# Nanobody design against a Cupriavidus DUF2622 domain-containing protein

Target, a DUF2622 domain-containing protein from unclassified Cupriavidus (possibly one domain of it): MQYLVRVTIHNGTGEEYAALHKQMEAISFHRYVRDGSTGKYSVLPDATYIGERAEDGGSIRDAVSRIAATCAPAKAAPEVFVTLSSGTWWSGLRQAA

Starting nanobody, numbered sequentially along the chain: QVQLVESVGGLVQPGDSLRLSCAASGPTDNLAADAWFRQVPGKEREFVSHILLLGITLYADSVEGRFTISRDSAKRTVYLQMNTLAPEDTAAYYCAAILVDESVDGYFPSYTSWGQGTLVTVSS

This is the structural model for those sequences.
């Protein structure tokens, strides 16, 4: 199943978000989309991720909530939103090098 | 290059337990997670479990509560404790190391290194 995940770390620092992005990548949640025609990547805004996983969305939400809390242990509980995606469309995204 | 070697699997009865290990060698500076996957012949390789560098674990729904992933960093070894085994757990089990590079222009390149696989058979 394809999921879209959005995370907010309250008053999060650049270091905390960088740690979050790295850990999300390690579980196949990417902060980018690939243009199939060019092979180039476009960066998703903020802490928005897309990924393919077989687990139900509640399991994904719980795992992501633990990851975000661990990346920012001194902050209030993170906001986590998980939804199924049946397609993606984008404009205005910055391309990665 | 990271190299991974799984322990020998086995033939067990339903309800039995088995522990797999995966020893890593080579550079792991960018290690972000270790994982176990499994594959039944003729099917796609499926996720079993992750353990992140910070110790957070994630399990496939089909194994949660029965399987436990753990890591001994001093031995550079990852374990999968498989309890209450059933015939549907029969598969080749693969360990994996997920390395994630530093950010490049807002994204993080990643690479997965795979073990050779070890067969676990649960008799029916």
């Amino acid at each position: 199943m394809q999921y879209l995940v959005r995370v907010t770390i309250h008053n999060g620092t650049g270091e905390e978000y960088a740690a979050l992005h790295k850990q999300m990548e390690a579980i196949s949640f990417h902060r980018y989309v690939r243009d199939g025609s060019t092979g180039k990547y476009s960066v998703l805004p903020d802490a928005t991720y897309i990924g393919e996983r077989a687990e139900d969305g509640g399991s994904i939400r719980d795992a992501v909530s633990r990851i975000a809390a661990t990346c920012a242990p001194a902050k209030a509980a993170p906001e986590v939103f998980v939804t199924l995606s049946s397609g993606t469309w984008w404009s205005g995204l910055r391309q990665a090098a | 290059q990271v190299q991974l070697v799984e322990s020998v699997g086995g033939l067990v009865q339903p309800g039995d337990s088995l522990r797999l290990s995966c020893a890593a060698s080579g550079p792991t500076d960018n290690l972000a997670a270790d994982a176990w996957f499994r594959q039944v012949p003729g099917k796609e390789r499926e996720f079993v479990s992750h353990i992140l560098l910070l110790g957070i674990t994630l399990y496939a729904d089909s194994v949660e509560g029965r399987f436990t992933i753990s890591r001994d960093s001093a031995k550079r070894t990852v374990y999968l404790q498989m309890n209450t085994l059933a015939p549907e757990d029969t598969a080749a089990y693969y360990c994996a190391a997920i390395l994630v590079d530093e950010s490049v222009d807002g994204y993080f390149p990643s690479y997965t290194s795979w073990g050779q696989g070890t067969l676990v058979t649960v008799s029916s």

All structures and binding effects described here are computed predictions, and none has been tested experimentally.

Step 1. E102R with F108L ranked far lower than the starting design. In CDR3, Glu102 had formed a salt bridge with target Lys22, while Phe108 lay against target His21 and Lys22. The variant could not be placed reliably. Arginine would face a like charge, a plausible cause, though the changes were not separated.

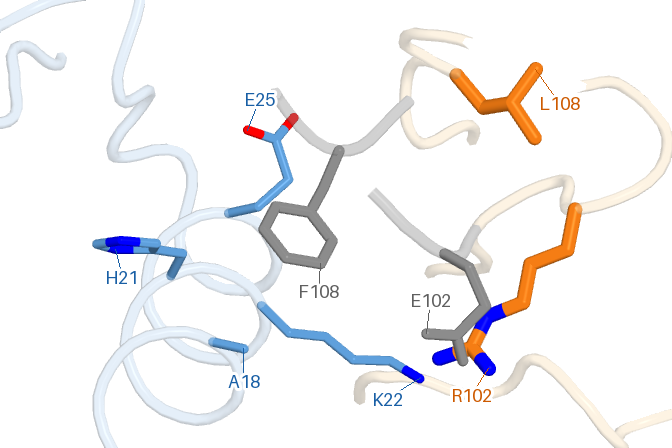
E102R and F108L overlaid on the earlier pose near target His21 and Lys22, with old side chains gray, new ones orange and target residues blue. In every panel, a dashed line is a polar contact in that particular model; the text goes by what most predictions agree on, which may be fewer bonds.

Step 2. H50Y with Y107W was predicted to improve binding and became the running best. In CDR2, Tyr50 kept the histidine's contact with target Ile27 and also reached target Arg53, packing and hydrogen bonding there. In CDR3, Trp107 covered target Tyr32 and Ala96, as tyrosine had. The longer reach at 50 and the broader ring at 107 may both have helped.

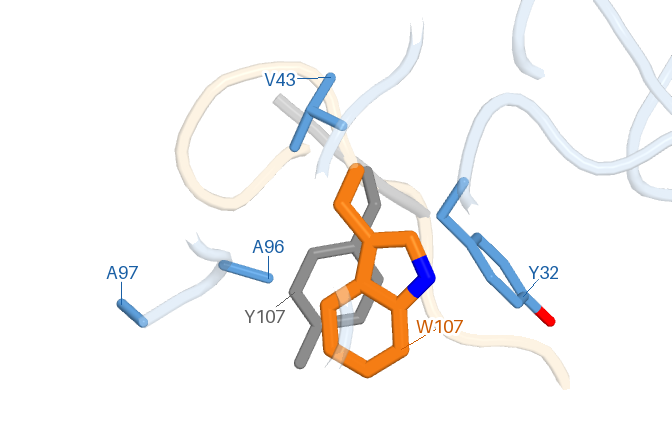
Y107W beside target Tyr32, Val43 and Ala96.

Step 3. L52V with I56S ranked lower than the running best. In CDR2, Val52 retained the leucine's contacts with target Gln23 and Ile67. Ile56 had spanned target Arg66, Ile67 and Thr70, whereas serine lost Thr70 and hydrogen bonded to the Arg66 backbone. That bond may have been poor compensation for reduced nonpolar coverage of the helix.

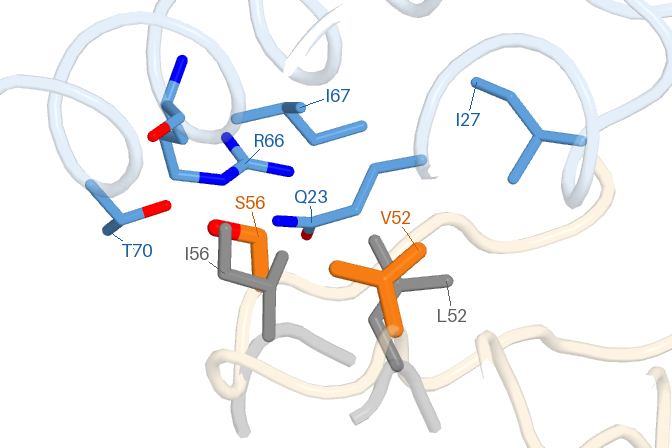
L52V and I56S near target Gln23, Arg66, Ile67 and Thr70.

Step 4. Y50H with I56V was predicted to impair binding severely, and no dependable pose emerged. Restoring histidine presumably gave up the hydrogen bond to target Arg53, while valine shortened the side chain against the target's Arg66–Thr70 stretch. Since the starting design accommodated His50, that reversion alone was not an obvious explanation.

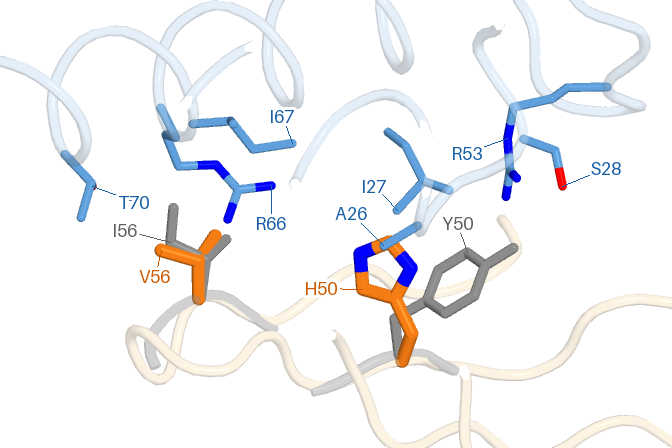
Y50H and I56V overlaid on the earlier pose near target Ile27, Arg53 and Ile67.

Step 5. A33V with Y50R ranked far lower, leaving the binding mode uncertain. Ala33 in CDR1 had only grazed target Ala26. Arginine at 50 would replace an aromatic partner of target Arg53 with a repelling charge, although crowding by Val33 could also have contributed.

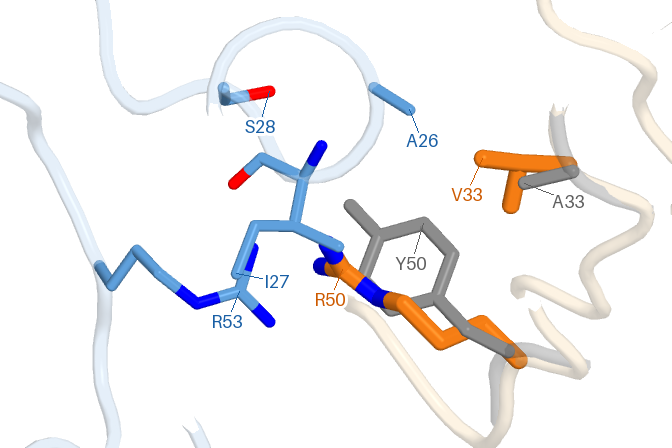
A33V and Y50R overlaid on the earlier pose near target Ala26, Ile27 and Arg53.

Step 6. A large loss in predicted binding followed L53N with V100Q. Asn53 in CDR2 hydrogen bonded to target Gln23, which leucine had scarcely reached. In CDR3, Val100 had nestled against target Lys22, Glu25 and Ala26; glutamine kept only Lys22, adding a bond to its backbone. The binder's Glu102 salt bridge and Ser110 hydrogen bond also vanished, suggesting that the loop sat less well.

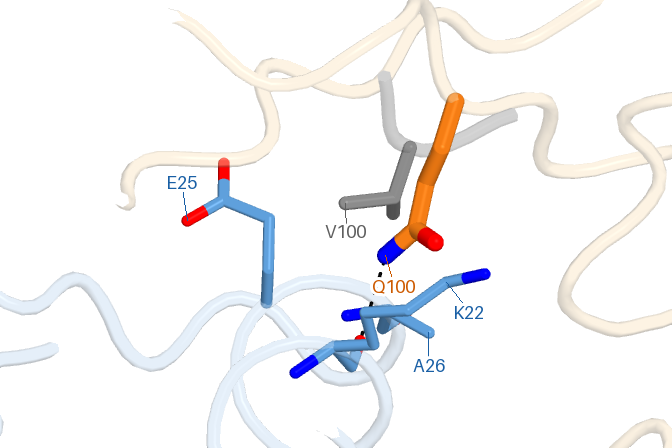
V100Q beside target Lys22, Glu25 and Ala26.

Step 7. I56V with V100P also ranked far lower. Val56 preserved all of isoleucine's target partners, but Pro100 lost the valine's packing and merely brushed target Lys22. The binder's Glu102 again lost its salt bridge. This pointed toward position 100, where proline would constrain the backbone, without clearing Val56.

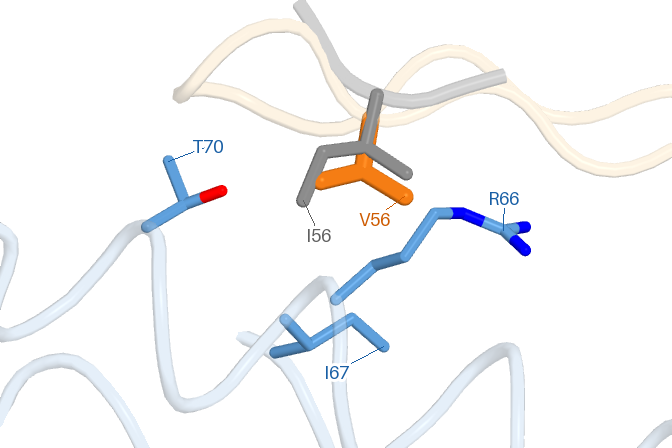
I56V against target Arg66, Ile67 and Thr70.

Step 8. F108L with S110A left predicted binding about the same and was not kept. Leu108 held none of phenylalanine's contacts with target Ala18, His21 and Lys22 steadily. Ala110, also in CDR3, still packed against target Glu25, bonding through its backbone in place of the serine hydroxyl. The tolerance of Leu108 here cast more suspicion on E102R in step 1.

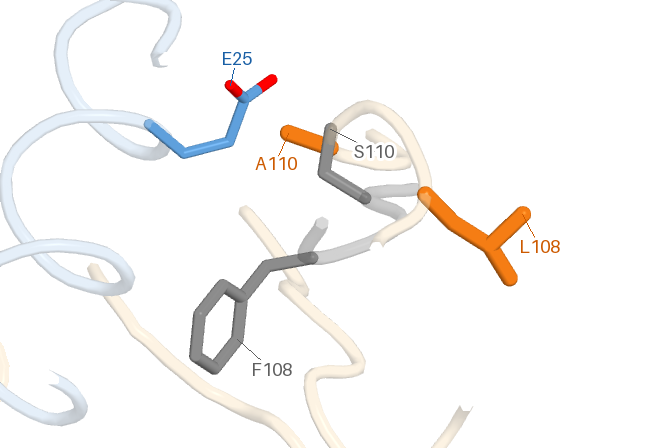
F108L and S110A near target Glu25, with the earlier binder overlaid on the new pose.

Step 9. L54R with T57G ranked about level with the running best, which was retained. Arg54 rested on target Thr70 as leucine had, and Gly57 kept the hydrogen bond to target Arg66. That bond came from the binder's backbone, which probably explained why the threonine side chain was dispensable.

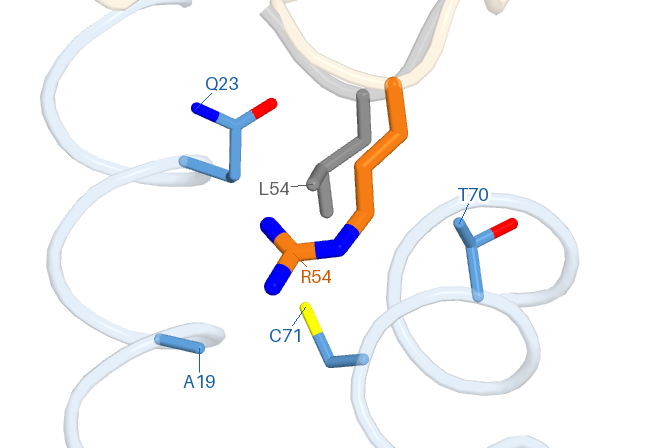
L54R near target Gln23, Thr70 and Cys71.

Step 10. V100M with S110K was predicted to impair binding greatly, and the model found no convincing placement. Val100 and Ser110 had both touched target Glu25. Lysine might have complemented that acid, so a poor fit of the longer methionine in the valine's site seemed the likelier, though unproven, cause.

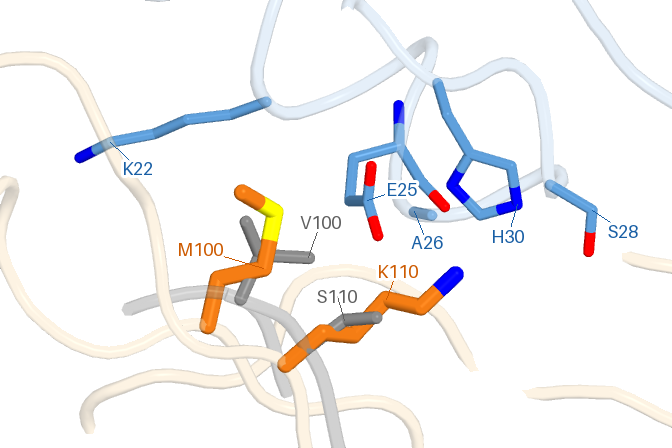
V100M and S110K overlaid on the earlier pose near target Lys22, Glu25 and Ser28.

Step 11. I98T with W107G ranked far lower and yielded no trustworthy complex. In CDR3, Ile98 had covered target Ala26, and Trp107 had covered target Tyr32 and Ala96. A smaller, polar threonine and the removal of an entire ring system probably stripped nonpolar surface from both patches.

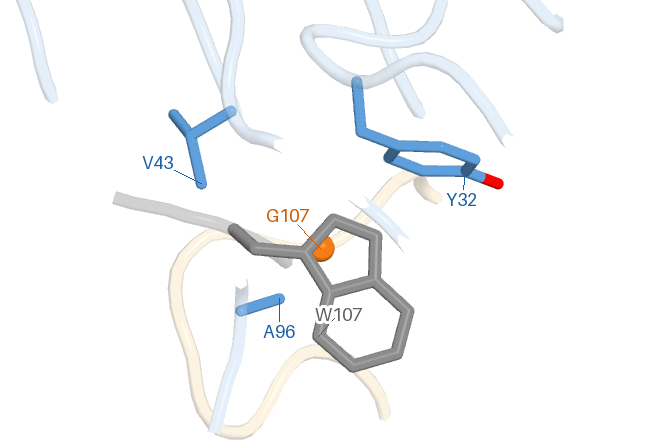
W107G overlaid on the earlier pose near target Tyr32, Val43 and Ala96.

Step 12. I56F with G106D was predicted to impair binding. Phe56 kept target Arg66 and Ile67 but traded Thr70 for Ala63, and the neighboring binder residue Thr57 lost its backbone bond to Arg66. In CDR3, Asp106 exchanged glycine's backbone bond to target Arg31 for a salt bridge with target Arg94. The bulky ring may have displaced CDR2, outweighing the new charge pair.

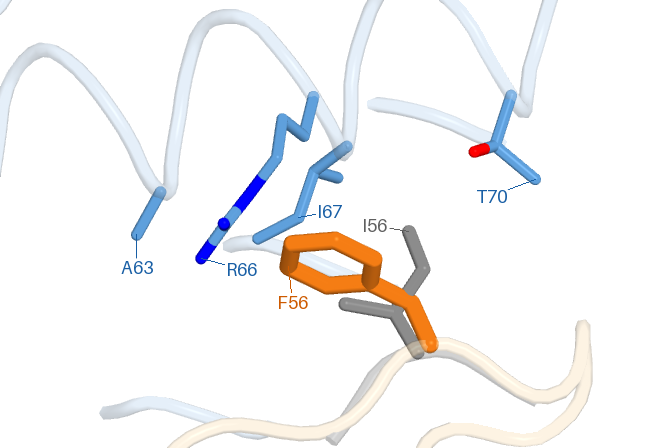
I56F against target Ala63, Arg66, Ile67 and Thr70.

Step 13. Y50N with D101P ranked far lower, with no reliable pose to inspect. Asparagine was probably too short to reproduce tyrosine's contacts with target Ile27 and Arg53. Asp101 had hardly touched target Lys22, but proline could have distorted CDR3 between the binder's Val100 and Glu102.

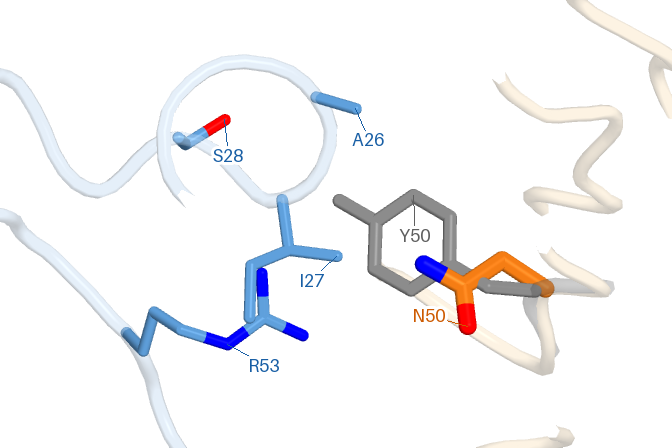
Y50N overlaid on the earlier pose near target Ile27 and Arg53.

Step 14. L53Y with S110R ranked higher and was carried forward as the running best. Tyr53 lay against target Lys22 and Gln23, where leucine had made only a glancing contact. Arg110 kept the packing on target Glu25 and replaced serine's hydrogen bond to it with bonds to target Ser28 and the Ala26 backbone. In CDR1, Leu31 gained a backbone bond to target Lys22, and Ala32 packed against that lysine. Fuller coverage of this helix likely helped, though neither change was tested alone.

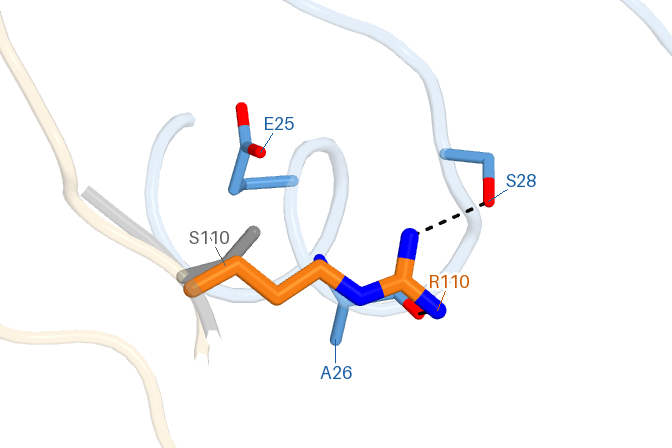
S110R beside target Glu25, Ala26 and Ser28.

Step 15. Y50F with Y53W was predicted to impair binding sharply relative to the new running best. Phe50 still touched target Ile27 and Arg53 but lacked the hydroxyl for the hydrogen bond. Trp53 lost target Lys22 and only skimmed Gln23, and the binder's Leu31 and Ala32 also released Lys22. Aromatic character alone was apparently insufficient at one or both sites.

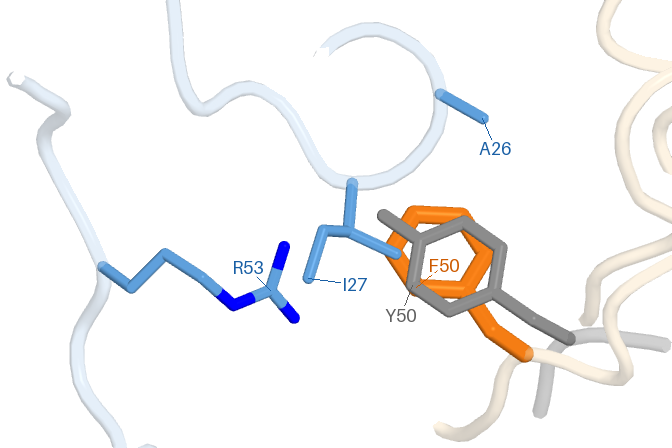
Y50F beside target Ala26, Ile27 and Arg53.

Step 16. L52I with Y53S ranked far lower. Ile52 kept the leucine's partners, target Gln23 and Ile67. Ser53 hydrogen bonded to Gln23 but lost the ring's packing, and the CDR1 contacts with target Lys22 disappeared again. This suggested that Tyr53 helped seat the adjacent loop.

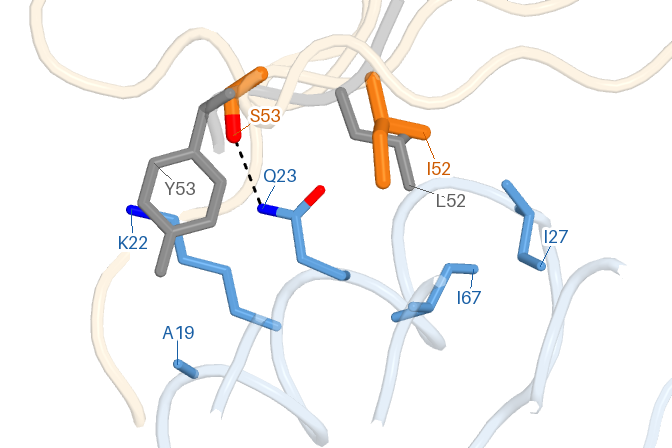
L52I and Y53S near target Lys22, Gln23 and Ile67.

Step 17. L31M with F108K made little difference to predicted binding, so the running best stood. Met31 preserved the backbone bond to target Lys22. Lys108 made only faint contacts where phenylalanine had packed on target His21, Lys22 and Glu25. As in step 8, that ring appeared to contribute less than its contacts implied.

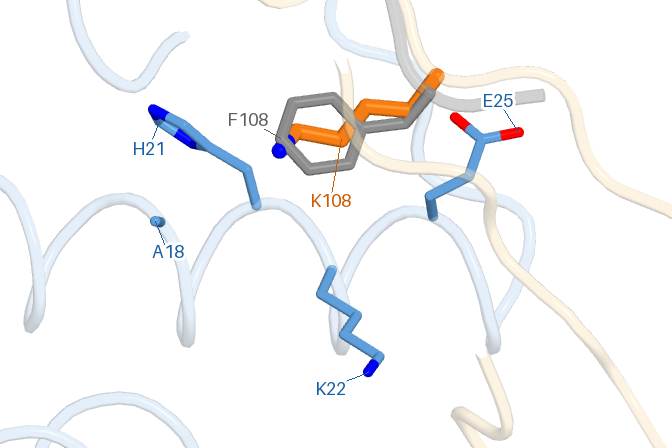
F108K near target Ala18, His21, Lys22 and Glu25.

Step 18. A32Y with T57M ranked far lower. Met57 kept the backbone bond to target Arg66, and Tyr32 touched target Lys22 as alanine had. However, the binder's Leu31 lost its bond to Lys22, and its Tyr53 lost both Lys22 and Gln23. The large ring at 32 may have crowded out these neighbors.

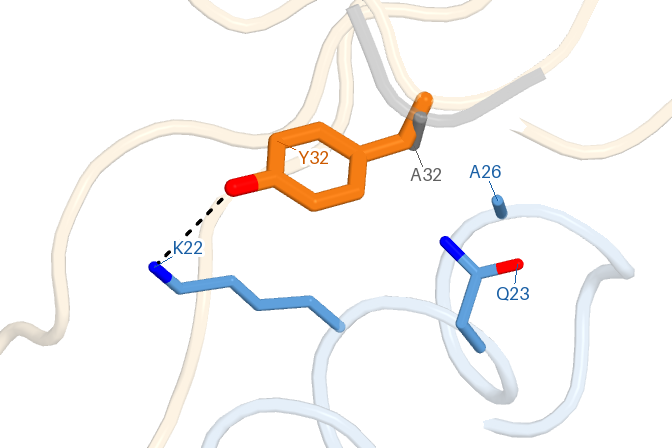
A32Y beside target Lys22, Gln23 and Ala26.

Step 19. Y50W with E102M was predicted to impair binding heavily, and the complex could not be modeled with confidence. Tryptophan added bulk and removed the hydroxyl that had engaged target Arg53, while methionine could not form glutamate's salt bridge with target Lys22. Either loss could have been responsible.

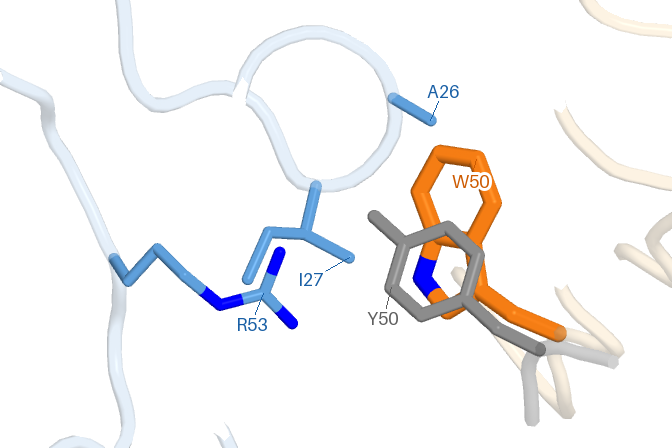
Y50W overlaid on the earlier pose near target Ala26, Ile27 and Arg53.

The best design overall came from step 14 and carried H50Y, L53Y, Y107W and S110R. It ranked far higher than the start and had a confidently predicted interface.

Final sequence: QVQLVESVGGLVQPGDSLRLSCAASGPTDNLAADAWFRQVPGKEREFVSYILYLGITLYADSVEGRFTISRDSAKRTVYLQMNTLAPEDTAAYYCAAILVDESVDGWFPRYTSWGQGTLVTVSS

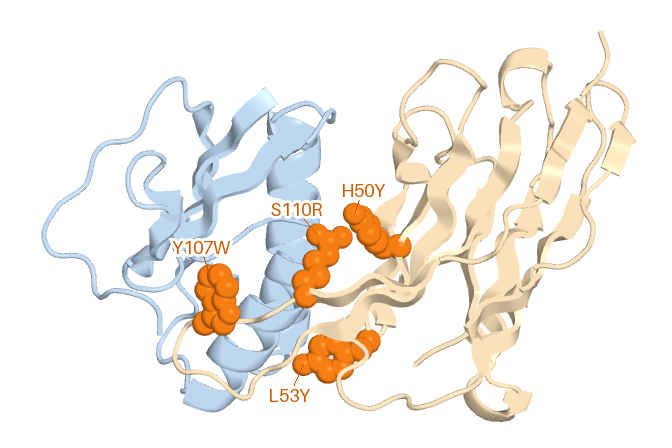
The final complex, with the target pale blue, the binder pale orange and side chains that differ from the start shown as orange spheres.

The predictions favored a binder that enclosed the target's Lys22–Ile27 helix segment, with compact Val100 and nonpolar Ile98 against it, an acid at 102 for target Lys22, Tyr53 alongside a small residue at 32, and Arg110 reaching target Ser28. Around this core, they favored Tyr50 for target Ile27 and Arg53, Leu52 and Ile56 against target Ile67, and a large aromatic at 107 over target Tyr32 and Ala96. The binder's Asp105 paired with target Arg94, while its framework Asp61 remained near target Asp56, a possible repulsion that went unexplored.

Binder positions 31, 54, 57 and 108 accepted the substitutions in steps 8, 9 and 17. The predictions argued against replacing Tyr50, Ile56, Val100 or Glu102, enlarging Ala32, facing the target's basic residues with positive charges, or trading close packing for a lone hydrogen bond. Because every change was tested in a pair, these preferences for individual positions remained inferences.